# Reading an antibody interface on pseudoazurin

This site on pseudoazurin from Campylobacterales posed a mixed chemical problem. Its loops and helices presented methionines, prolines and an isoleucine beside lysines and an arginine, so a binder had to cover nonpolar surface while accommodating positive charge. All structures and changes in binding described here were predicted by computation, and none was measured.

Target sequence: MTTKNLLALAFLAACSLAFAKDYEIKMLNKGAEGPMVFEPAFVHIQPGDTITFVATDPTHNARSVVIPAGAEKFQTPQTMMRNKGEKFTIKPNKEGVYVYECIPHTPMGMVGIFQVGKATNAAAINDGIFKQPKAKERLNKYIQQIKK

Starting antibody Fv: VH: DVQLQESGPSLVKPSQTLSLTCSVTGDSITSSVWSWIRKFPGNRLEYMGYVDDDGDSKYNPSLKSRISITRDTSKNQYYLDLNSVTTEDTATYYCANELEFYWGQGTLVTVSA VL: DIVLTQSPATLSVTPGNSVSLSCRASQSVDGYLHWYQQKSHESPRLLIKYADMLESGIPSRFSGSGSGTDFTLSINSVETEDFGMYFCQQTKLFPLTFGGGTKLEIK

Computed backbone of the complex, before any changes:
Amino acid sequence: MTTKNLLALAFLAACSLAFAKDYEIKMLNKGAEGPMVFEPAFVHIQPGDTITFVATDPTHNARSVVIPAGAEKFQTPQTMMRNKGEKFTIKPNKEGVYVYECIPHTPMGMVGIFQVGKATNAAAINDGIFKQPKAKERLNKYIQQIKK
Amino acid sequence: DVQLQESGPSLVKPSQTLSLTCSVTGDSITSSVWSWIRKFPGNRLEYMGYVDDDGDSKYNPSLKSRISITRDTSKNQYYLDLNSVTTEDTATYYCANELEFYWGQGTLVTVSA
Amino acid sequence: DIVLTQSPATLSVTPGNSVSLSCRASQSVDGYLHWYQQKSHESPRLLIKYADMLESGIPSRFSGSGSGTDFTLSINSVETEDFGMYFCQQTKLFPLTFGGGTKLEIK
């Protein structure tokens, strides 16, 4: 291979890595939908992308409740994220729908969904995941955004 | 800053309805969850219930069907109604923002013949 | 309902000394336990949220620790303004509940 061909191959590989995307989810005391929200509450990503939870308002957490088969559970560190602007990044590589919650604020509806690639476990995703009426109400809005 | 102020009668006769108002300033009552808490003589605190940002309420089972918590968003106020009171309902009543842990100053209500 | 038992009921201390107040839950509340101070004729004031997070504006001589069922509020070098009632509160399960309180008084 010529030196130009080696540089072109390395450039293409670097460009491929530069196209992995990070999706920020803000944890808020008050957002557009009301108190105690993740924003955005639904996001669709591809395998290789990352999710970053941001404690825009501190004293929130994010814990996985439903995950696709073979996926890793996640939870933000400590009982609650403590510092304004603190970040926690995950790389959910398994395709499917992930449902998560802020543990103490689920009764106020602080829940969210992200989808990685295809919705492989869509049949498992319904409002019965949560007992609390407010969480069910919000989850049902986000379920409608799941893409086939 | 958010401020909460309780108002209402300081004396209520047994069998009547105790009715209190919480006036909220510095924020909209549609942006949080708002509760009533009472402190009995002898320093026992009891959580009574809440009204949420959608106007839905939830009550301590200990108060059963005697309690109602409602709101008026146009006045930025929420309310406590406690039916069929007895002397055992004598307490200091607080309104509170449940999500941010703010409390009002409290109002003493005495139930006496 | 989750019962919170606070001990001791009364704690007498000379200013400058350090103290610890206990709150024990009848079942796990994980880390969803909060501490309040209430002085005579005042409303409760949040000191510690989520077991160990100091509330903004509260002096650093206050600290919290514990998880599950056993929780402690510590006050290093008690000051005269610290005397009053102390309550713990759990927010894991509805209805929310409070401990019976600890009275901190001057010795």
């Amino acid at each position: 291979m010529t030196t130009k061909n080696l540089l072109a191959l390395a450039f293409l590989a670097a460009c491929s890595l530069a196209f992995a995307k990070d999706y920020e989810i803000k944890m808020l005391n008050k957002g557009a939908e009301g108190p105690m929200v993740f924003e955005p509450a639904f996001v669709h990503i591809q395998p290789g992308d990352t999710i970053t939870f941001v404690a825009t308002d501190p004293t929130h957490n994010a814990r996985s409740v439903v995950i696709p088969a073979g996926a890793e559970k996640f939870q933000t560190p400590q009982t609650m994220m403590r510092n304004k602007g603190e970040k926690f990044t995950i790389k959910p590589n398994k395709e499917g729908v992930y449902v998560y919650e802020c543990i103490p604020h689920t009764p106020m509806g602080m829940v969210g969904i992200f989808q990685v690639g295809k919705a492989t476990n869509a049949a498992a995703i319904n409002d019965g995941i949560f007992k609390q009426p407010k969480a069910k109400e919000r989850l049902n809005k986000y379920i409608q955004q799941i893409k086939k | 800053d958010v401020q909460l102020q309780e108002s209402g009668p300081s004396l209520v006769k047994p069998s009547q309805t105790l009715s209190l108002t919480c006036s909220v300033t510095g924020d909209s009552i549609t942006s949080s969850v708002w509760s009533w808490i009472r402190k009995f003589p002898g320093n026992r605190l009891e959580y009574m219930g809440y009204v949420d940002d959608d106007g839905d309420s939830k009550y301590n089972p200990s108060l059963k069907s005697r309690i109602s918590i409602t709101r008026d968003t146009s006045k930025n106020q929420y309310y406590l109604d406690l039916n069929s009171v007895t002397t055992e309902d004598t307490a200091t009543y607080y309104c509170a923002n449940e999500l941010e842990f703010y409390w009002g100053q409290g109002t003493l209500v005495t139930v006496s013949a | 309902d989750i019962v919170l038992t606070q001990s001791p009921a009364t704690l007498s201390v000379t200013p400058g000394n350090s103290v610890s107040l206990s709150c024990r839950a009848s079942q796990s509340v994980d880390g969803y336990l909060h501490w309040y101070q209430q002085k005579s004729h005042e409303s409760p004031r949040l000191l510690i949220k989520y077991a160990d997070m100091l509330e903004s504006g509260i002096p650093s001589r206050f600290s919290g620790s514990g998880s599950g069922t056993d929780f402690t509020l510590s006050i290093n070098s008690v000051e005269t303004e610290d005397f009053g009632m102390y309550f713990c509160q759990q927010t894991k399960l509805f209805p929310l509940t409070f401990g019976g309180g600890t009275k901190l008084e001057i010795k």

H: and L: mark the antibody's heavy and light chains, and unprefixed residues belong to the target. Numbering is sequential along each chain. Each candidate was compared with the parent sequence, the best design up to that point.

## The heavy chain near K134 and the light chain near I103

The first candidate carried D to W at position H:54, in CDR-H2. The aspartate had rested against K134 and formed a salt bridge with it, while lying near the like-charged E137. The predicted verdict was a severely impaired binder, and the mutation was dropped. No reliable pose emerged, but losing the charge pair and adding a bulky indole probably outweighed any relief from repulsion.

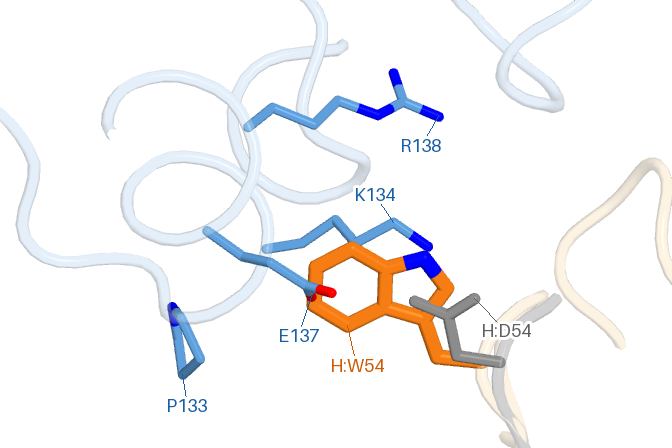
D to W at position H:54 is laid onto the earlier pose, with the old side chain gray, the new one orange, and target residues including K134 and E137 blue. Only one of the repeated predictions is pictured each time, with dashes for its possible hydrogen bonds; the text goes by what most predictions agree on, which may be fewer bonds.

Y to F at position L:32 removed the hydroxyl from a CDR-L1 ring that lay against I103 and P104. The mutation was predicted to reduce affinity and was set aside. The complex could not be modelled with confidence, so contacts offered no explanation.

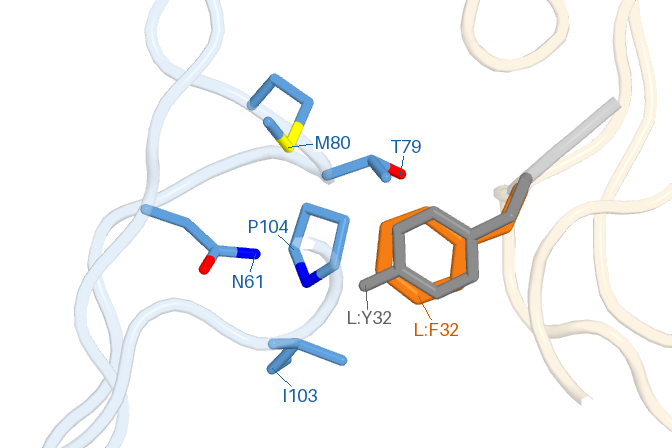
Y to F at position L:32 is shown with M80, I103 and P104.

D to Y at position H:53 replaced an aspartate that touched P35 and paired with K134. Modelled engagement of the target intensified, and this candidate became the parent sequence. The tyrosine contacted P35, M108 and K134 and hydrogen-bonded to the M108 backbone, while H:D52 and H:D56 formed salt bridges with K134. The ring apparently added packing while its neighbours took over the charge pairing.

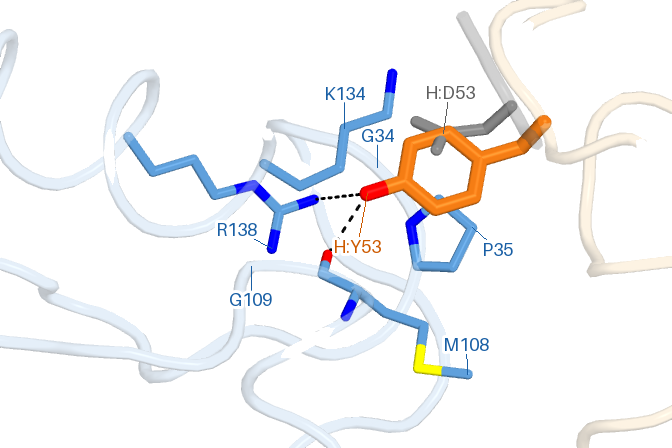
D to Y at position H:53 is shown with P35, M108 and K134.

Y to H at position H:53 put a smaller ring in place of that tyrosine. The prediction was a roughly equivalent binder, so tyrosine stayed. Histidine still reached P35, M108 and K134 but lacked the hydrogen bond, suggesting that ring packing mattered more than that bond.

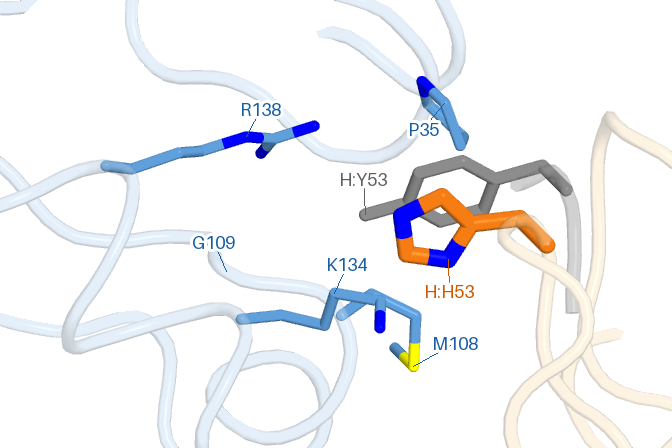
Y to H at position H:53 is shown with P35, M108 and K134.

K to F at position L:92 changed a CDR-L3 lysine that had no persistent target contact. The mutation was computed to be strongly affinity-enhancing and was carried forward. Phenylalanine settled against I103, plausibly burying nonpolar surface that lysine suited poorly. The antibody also shifted, bringing H:Y50 onto M108, H:D54 onto P35 and H:K58 onto P107. Meanwhile H:S31 left K30, and H:Y53 lost its hydrogen bond and its K134 contact.

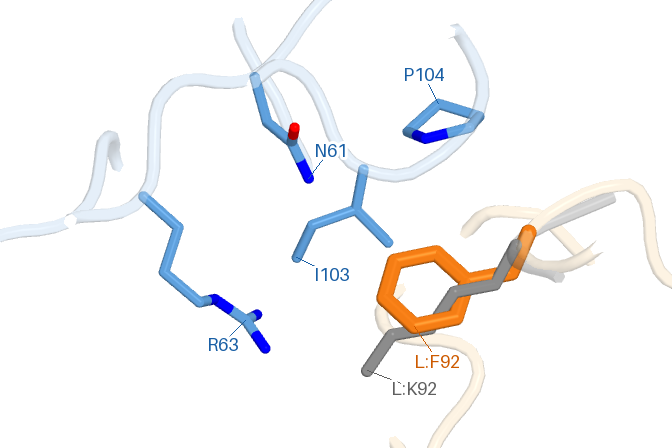
K to F at position L:92 is shown near R63 and I103, with the old binder laid onto the new pose.

D to Q at position H:52 neutralized one of the aspartates paired with K134. Predicted engagement waned, and the aspartate was kept. Glutamine lay against M108, and H:Y53 hydrogen-bonded to the N29 backbone, but these contacts apparently did not repay the lost salt bridge.

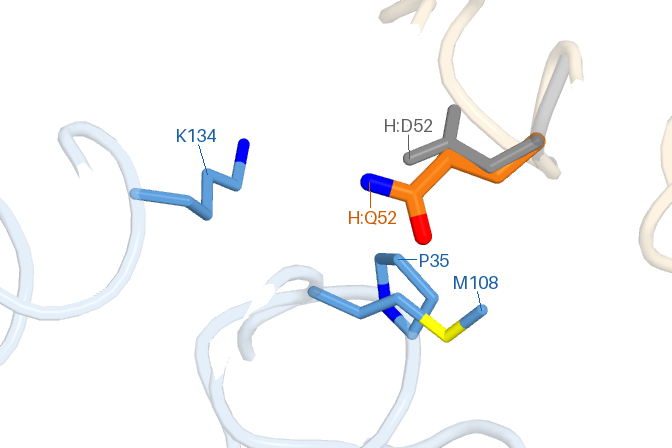
D to Q at position H:52 is shown with P35, M108 and K134.

Y to F at position L:32 was then tried in the current parent sequence, where the tyrosine touched M80 and P104 and hydrogen-bonded to the T59 backbone. The computed verdict was a greatly impaired binder, and tyrosine remained. In a shifted pose, phenylalanine met M81, I103 and P104, L:Y50 moved from M80 to M81, and H:K58 left P107. The hydroxyl may have helped hold this parent in register.

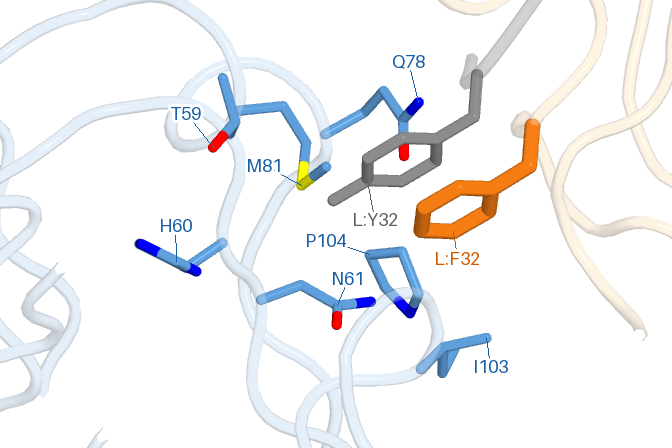
Y to F at position L:32 is shown with T59, M81, I103 and P104.

D to Y at position H:52 exchanged the salt-bridge partner of K134 for an aromatic ring. The mutation was predicted to be sharply affinity-reducing and was discarded. Tyrosine covered P107 and M108, but H:K58 and H:Y50 lost their contacts there. Although H:Y53 gained a hydrogen bond to R138, H:D54 left P35 and approached the like-charged E137. Both replacements at H:52 removed the charge, and the larger probably also displaced useful neighbours.

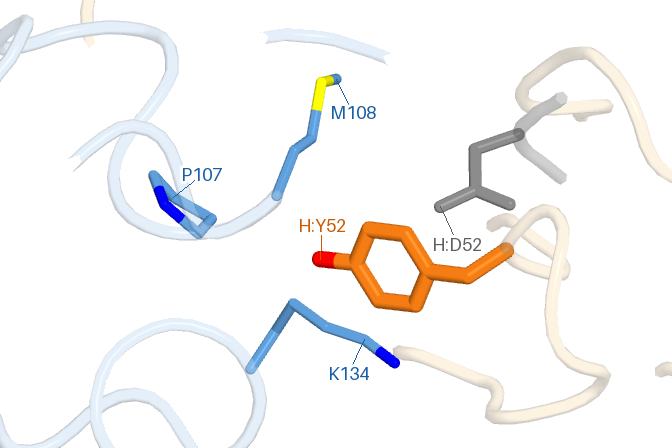
D to Y at position H:52 is shown with P107, M108 and K134.

## CDR-L2 against T59, M80 and R82

M to Q at position L:53 altered a methionine lying along R82. Modelled engagement weakened, so methionine was retained. Glutamine only grazed R82, suggesting that its polar amide packed less well against the arginine than the thioether had.

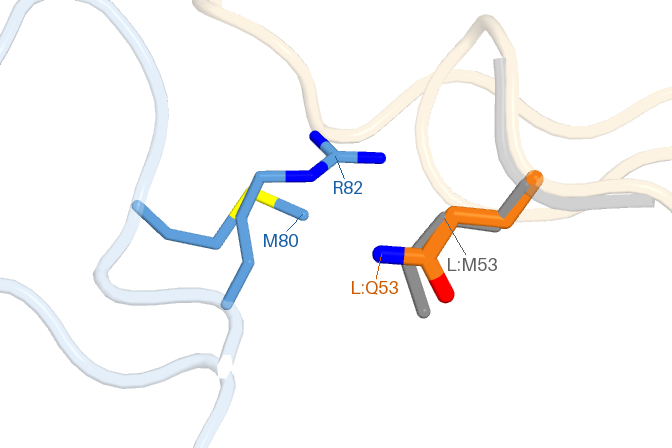
M to Q at position L:53 is shown with M80 and R82.

Y to F at position L:50 changed a residue that rested on T59 and M80 and hydrogen-bonded through its own backbone to R82. The predicted result was a much poorer binder, which was not kept. No dependable pose was found, and the earlier contacts did not explain why the hydroxyl should matter so much.

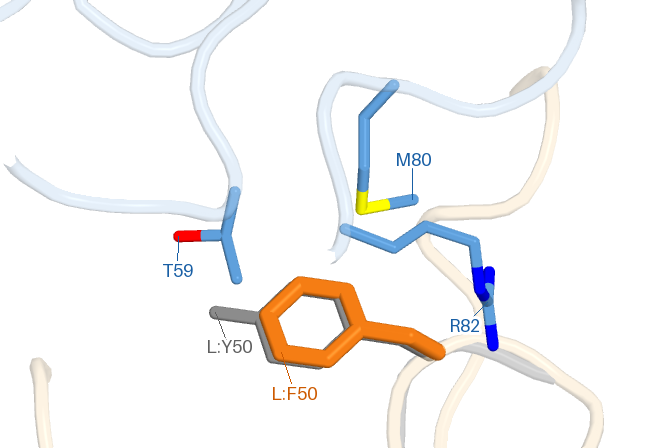
Y to F at position L:50 is laid onto the earlier pose beside T59, M80 and R82.

Y to T at position L:50 offered a hydroxyl but removed the ring spanning T59 and M80. Computed affinity fell steeply, and the parent sequence stood. Threonine reached only T59. As the pose moved, H:Y53 regained M108 and K134, but H:Y50, H:D54 and H:K58 lost their packing. Together, the two replacements suggested that this position needed both tyrosine's reach and its hydroxyl.

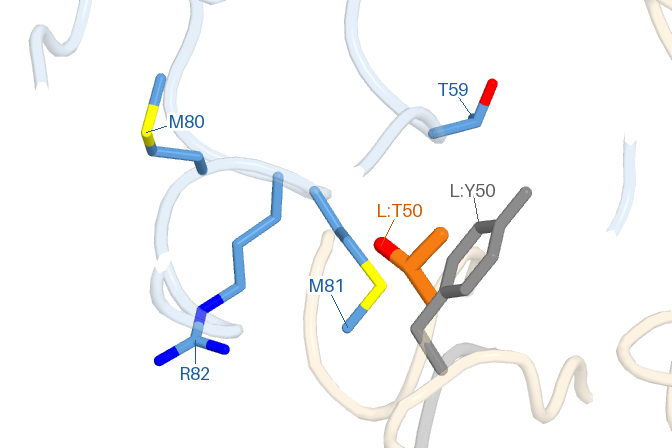
Y to T at position L:50 is shown with T59, M80, M81 and R82.

## The surface from I103 to P107

K to L at position H:58 replaced a CDR-H2 lysine that leaned on P107. Predicted engagement strengthened, and the mutation joined the parent sequence. Leucine kept the P107 contact, while L:D30 gained one with Q78. Leucine probably covered the nonpolar proline without the cost of partly burying a charge.

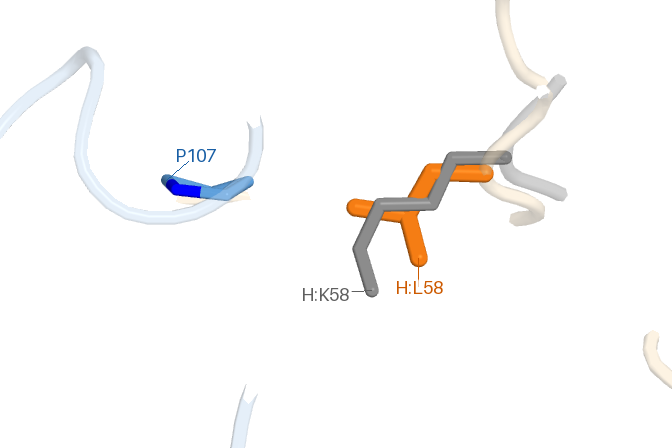
K to L at position H:58 is shown with P107.

Y to F at position L:32 was made in this new parent, whose tyrosine contacted T59, M80 and P104 and hydrogen-bonded to the T59 backbone. The modelled verdict was an approximately equivalent binder, and tyrosine was retained. Phenylalanine met T79, M80, I103 and P104 in an altered pose. H:V33 and H:Y50 reached P107 and H:Y53 bonded to the M108 backbone, while H:Y50 left M108 and H:D52 and H:D56 lost their salt bridges. The gains may have offset the losses, so the hydroxyl's value seemed to depend on the surrounding sequence.

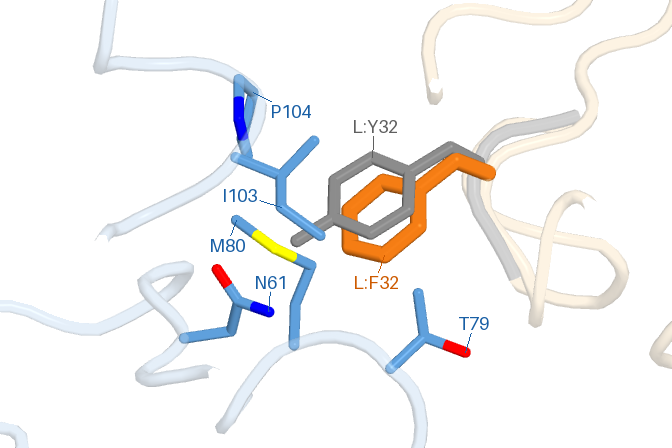
Y to F at position L:32 is shown near T79, M80, I103 and P104, with the old binder laid onto the new pose.

L to T at position L:96 changed a CDR-L3 leucine with no lasting hold on the target. The mutation was predicted to be essentially affinity-neutral and was not adopted. Threonine made no stable contact either, which probably explained the tolerance, although L:D30 slipped off Q78.

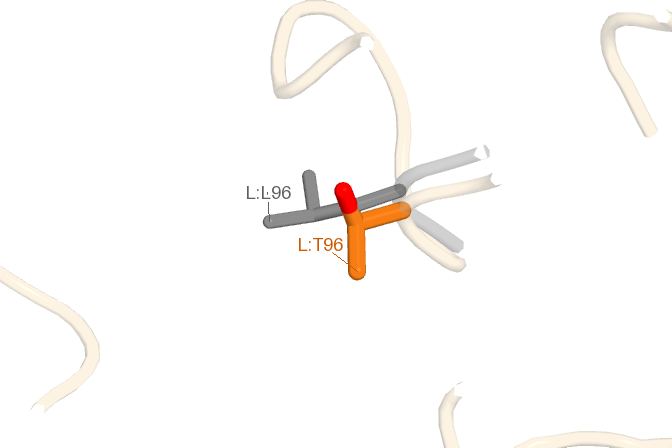
L to T at position L:96 is shown with no target residue close enough to draw.

F to Y at position L:92 added a hydroxyl to the ring on I103. Computed engagement persisted almost unchanged, and phenylalanine stayed. Tyrosine preserved the I103 contact, though L:Y32 lost its packing against T59. The shared ring seemed to be the useful feature.

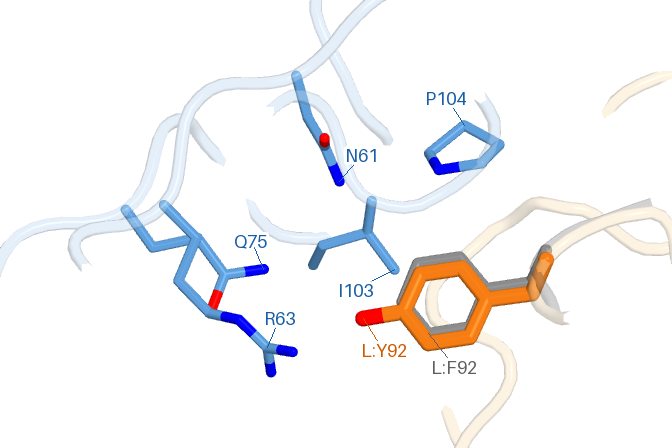
F to Y at position L:92 is shown with R63, Q75 and I103.

F to K at position L:92 replaced the ring on I103 with the original lysine. The predicted verdict was a heavily impaired binder, and the reversion was rejected. Lysine lost I103 and sat near the positive R63. The pose changed, H:Y50 moved from M108 to P107, and H:D52 and H:D56 parted from K134. Lost packing and charge repulsion probably both contributed.

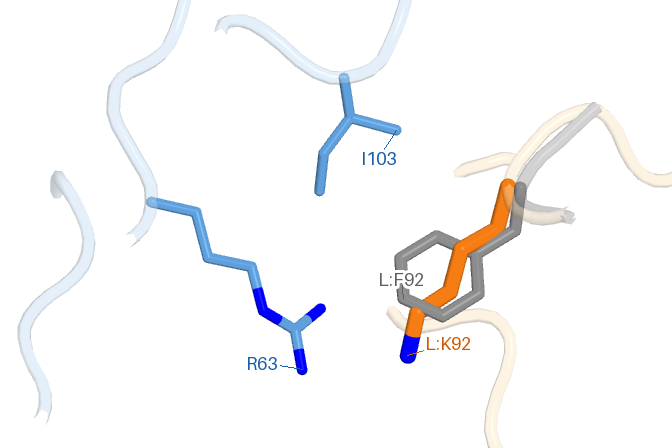
F to K at position L:92 is shown near R63 and I103, with the old binder laid onto the new pose.

## The whole interface

The best design combined D to Y at position H:53, K to L at position H:58 and K to F at position L:92. It was predicted to bind far better than the start, with a confidently modelled interface.

Final sequence: VH: DVQLQESGPSLVKPSQTLSLTCSVTGDSITSSVWSWIRKFPGNRLEYMGYVDYDGDSLYNPSLKSRISITRDTSKNQYYLDLNSVTTEDTATYYCANELEFYWGQGTLVTVSA VL: DIVLTQSPATLSVTPGNSVSLSCRASQSVDGYLHWYQQKSHESPRLLIKYADMLESGIPSRFSGSGSGTDFTLSINSVETEDFGMYFCQQTFLFPLTFGGGTKLEIK

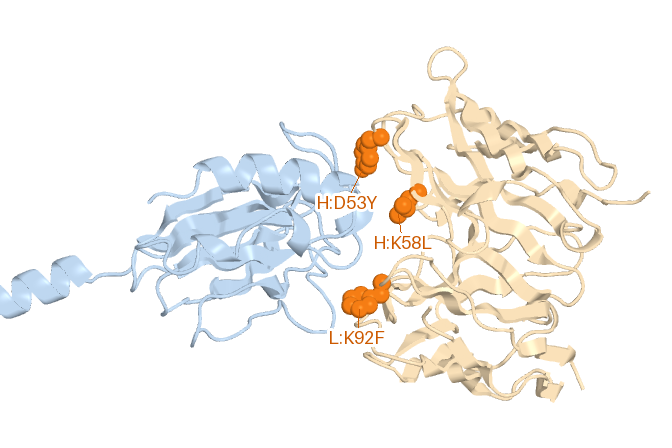
The final complex is shown with the target pale blue, the binder pale orange, and side chains that differ from the start as orange spheres.

The predictions favored nonpolar cover for the target's nonpolar surface: phenylalanine or tyrosine at L:92 against I103, leucine at H:58 against P107, and tyrosine or histidine at H:53 beside P35. H:V33 and H:Y50 covered M108, and H:L99 covered M36, although these positions were never varied.

Around the positive residues, the predictions favored aspartates at H:52 and H:54 facing K134, and methionine at L:53 along R82. The untested H:D56 and L:D52 added salt bridges to K134 and R82, respectively. Against T59 and M80, tyrosine was strongly preferred at L:50 and was the safer choice at L:32. The changes to avoid were lysine at L:92, neutral or bulky replacements for the acids at H:52 and H:54, glutamine at L:53, and trimming either of those light-chain tyrosines.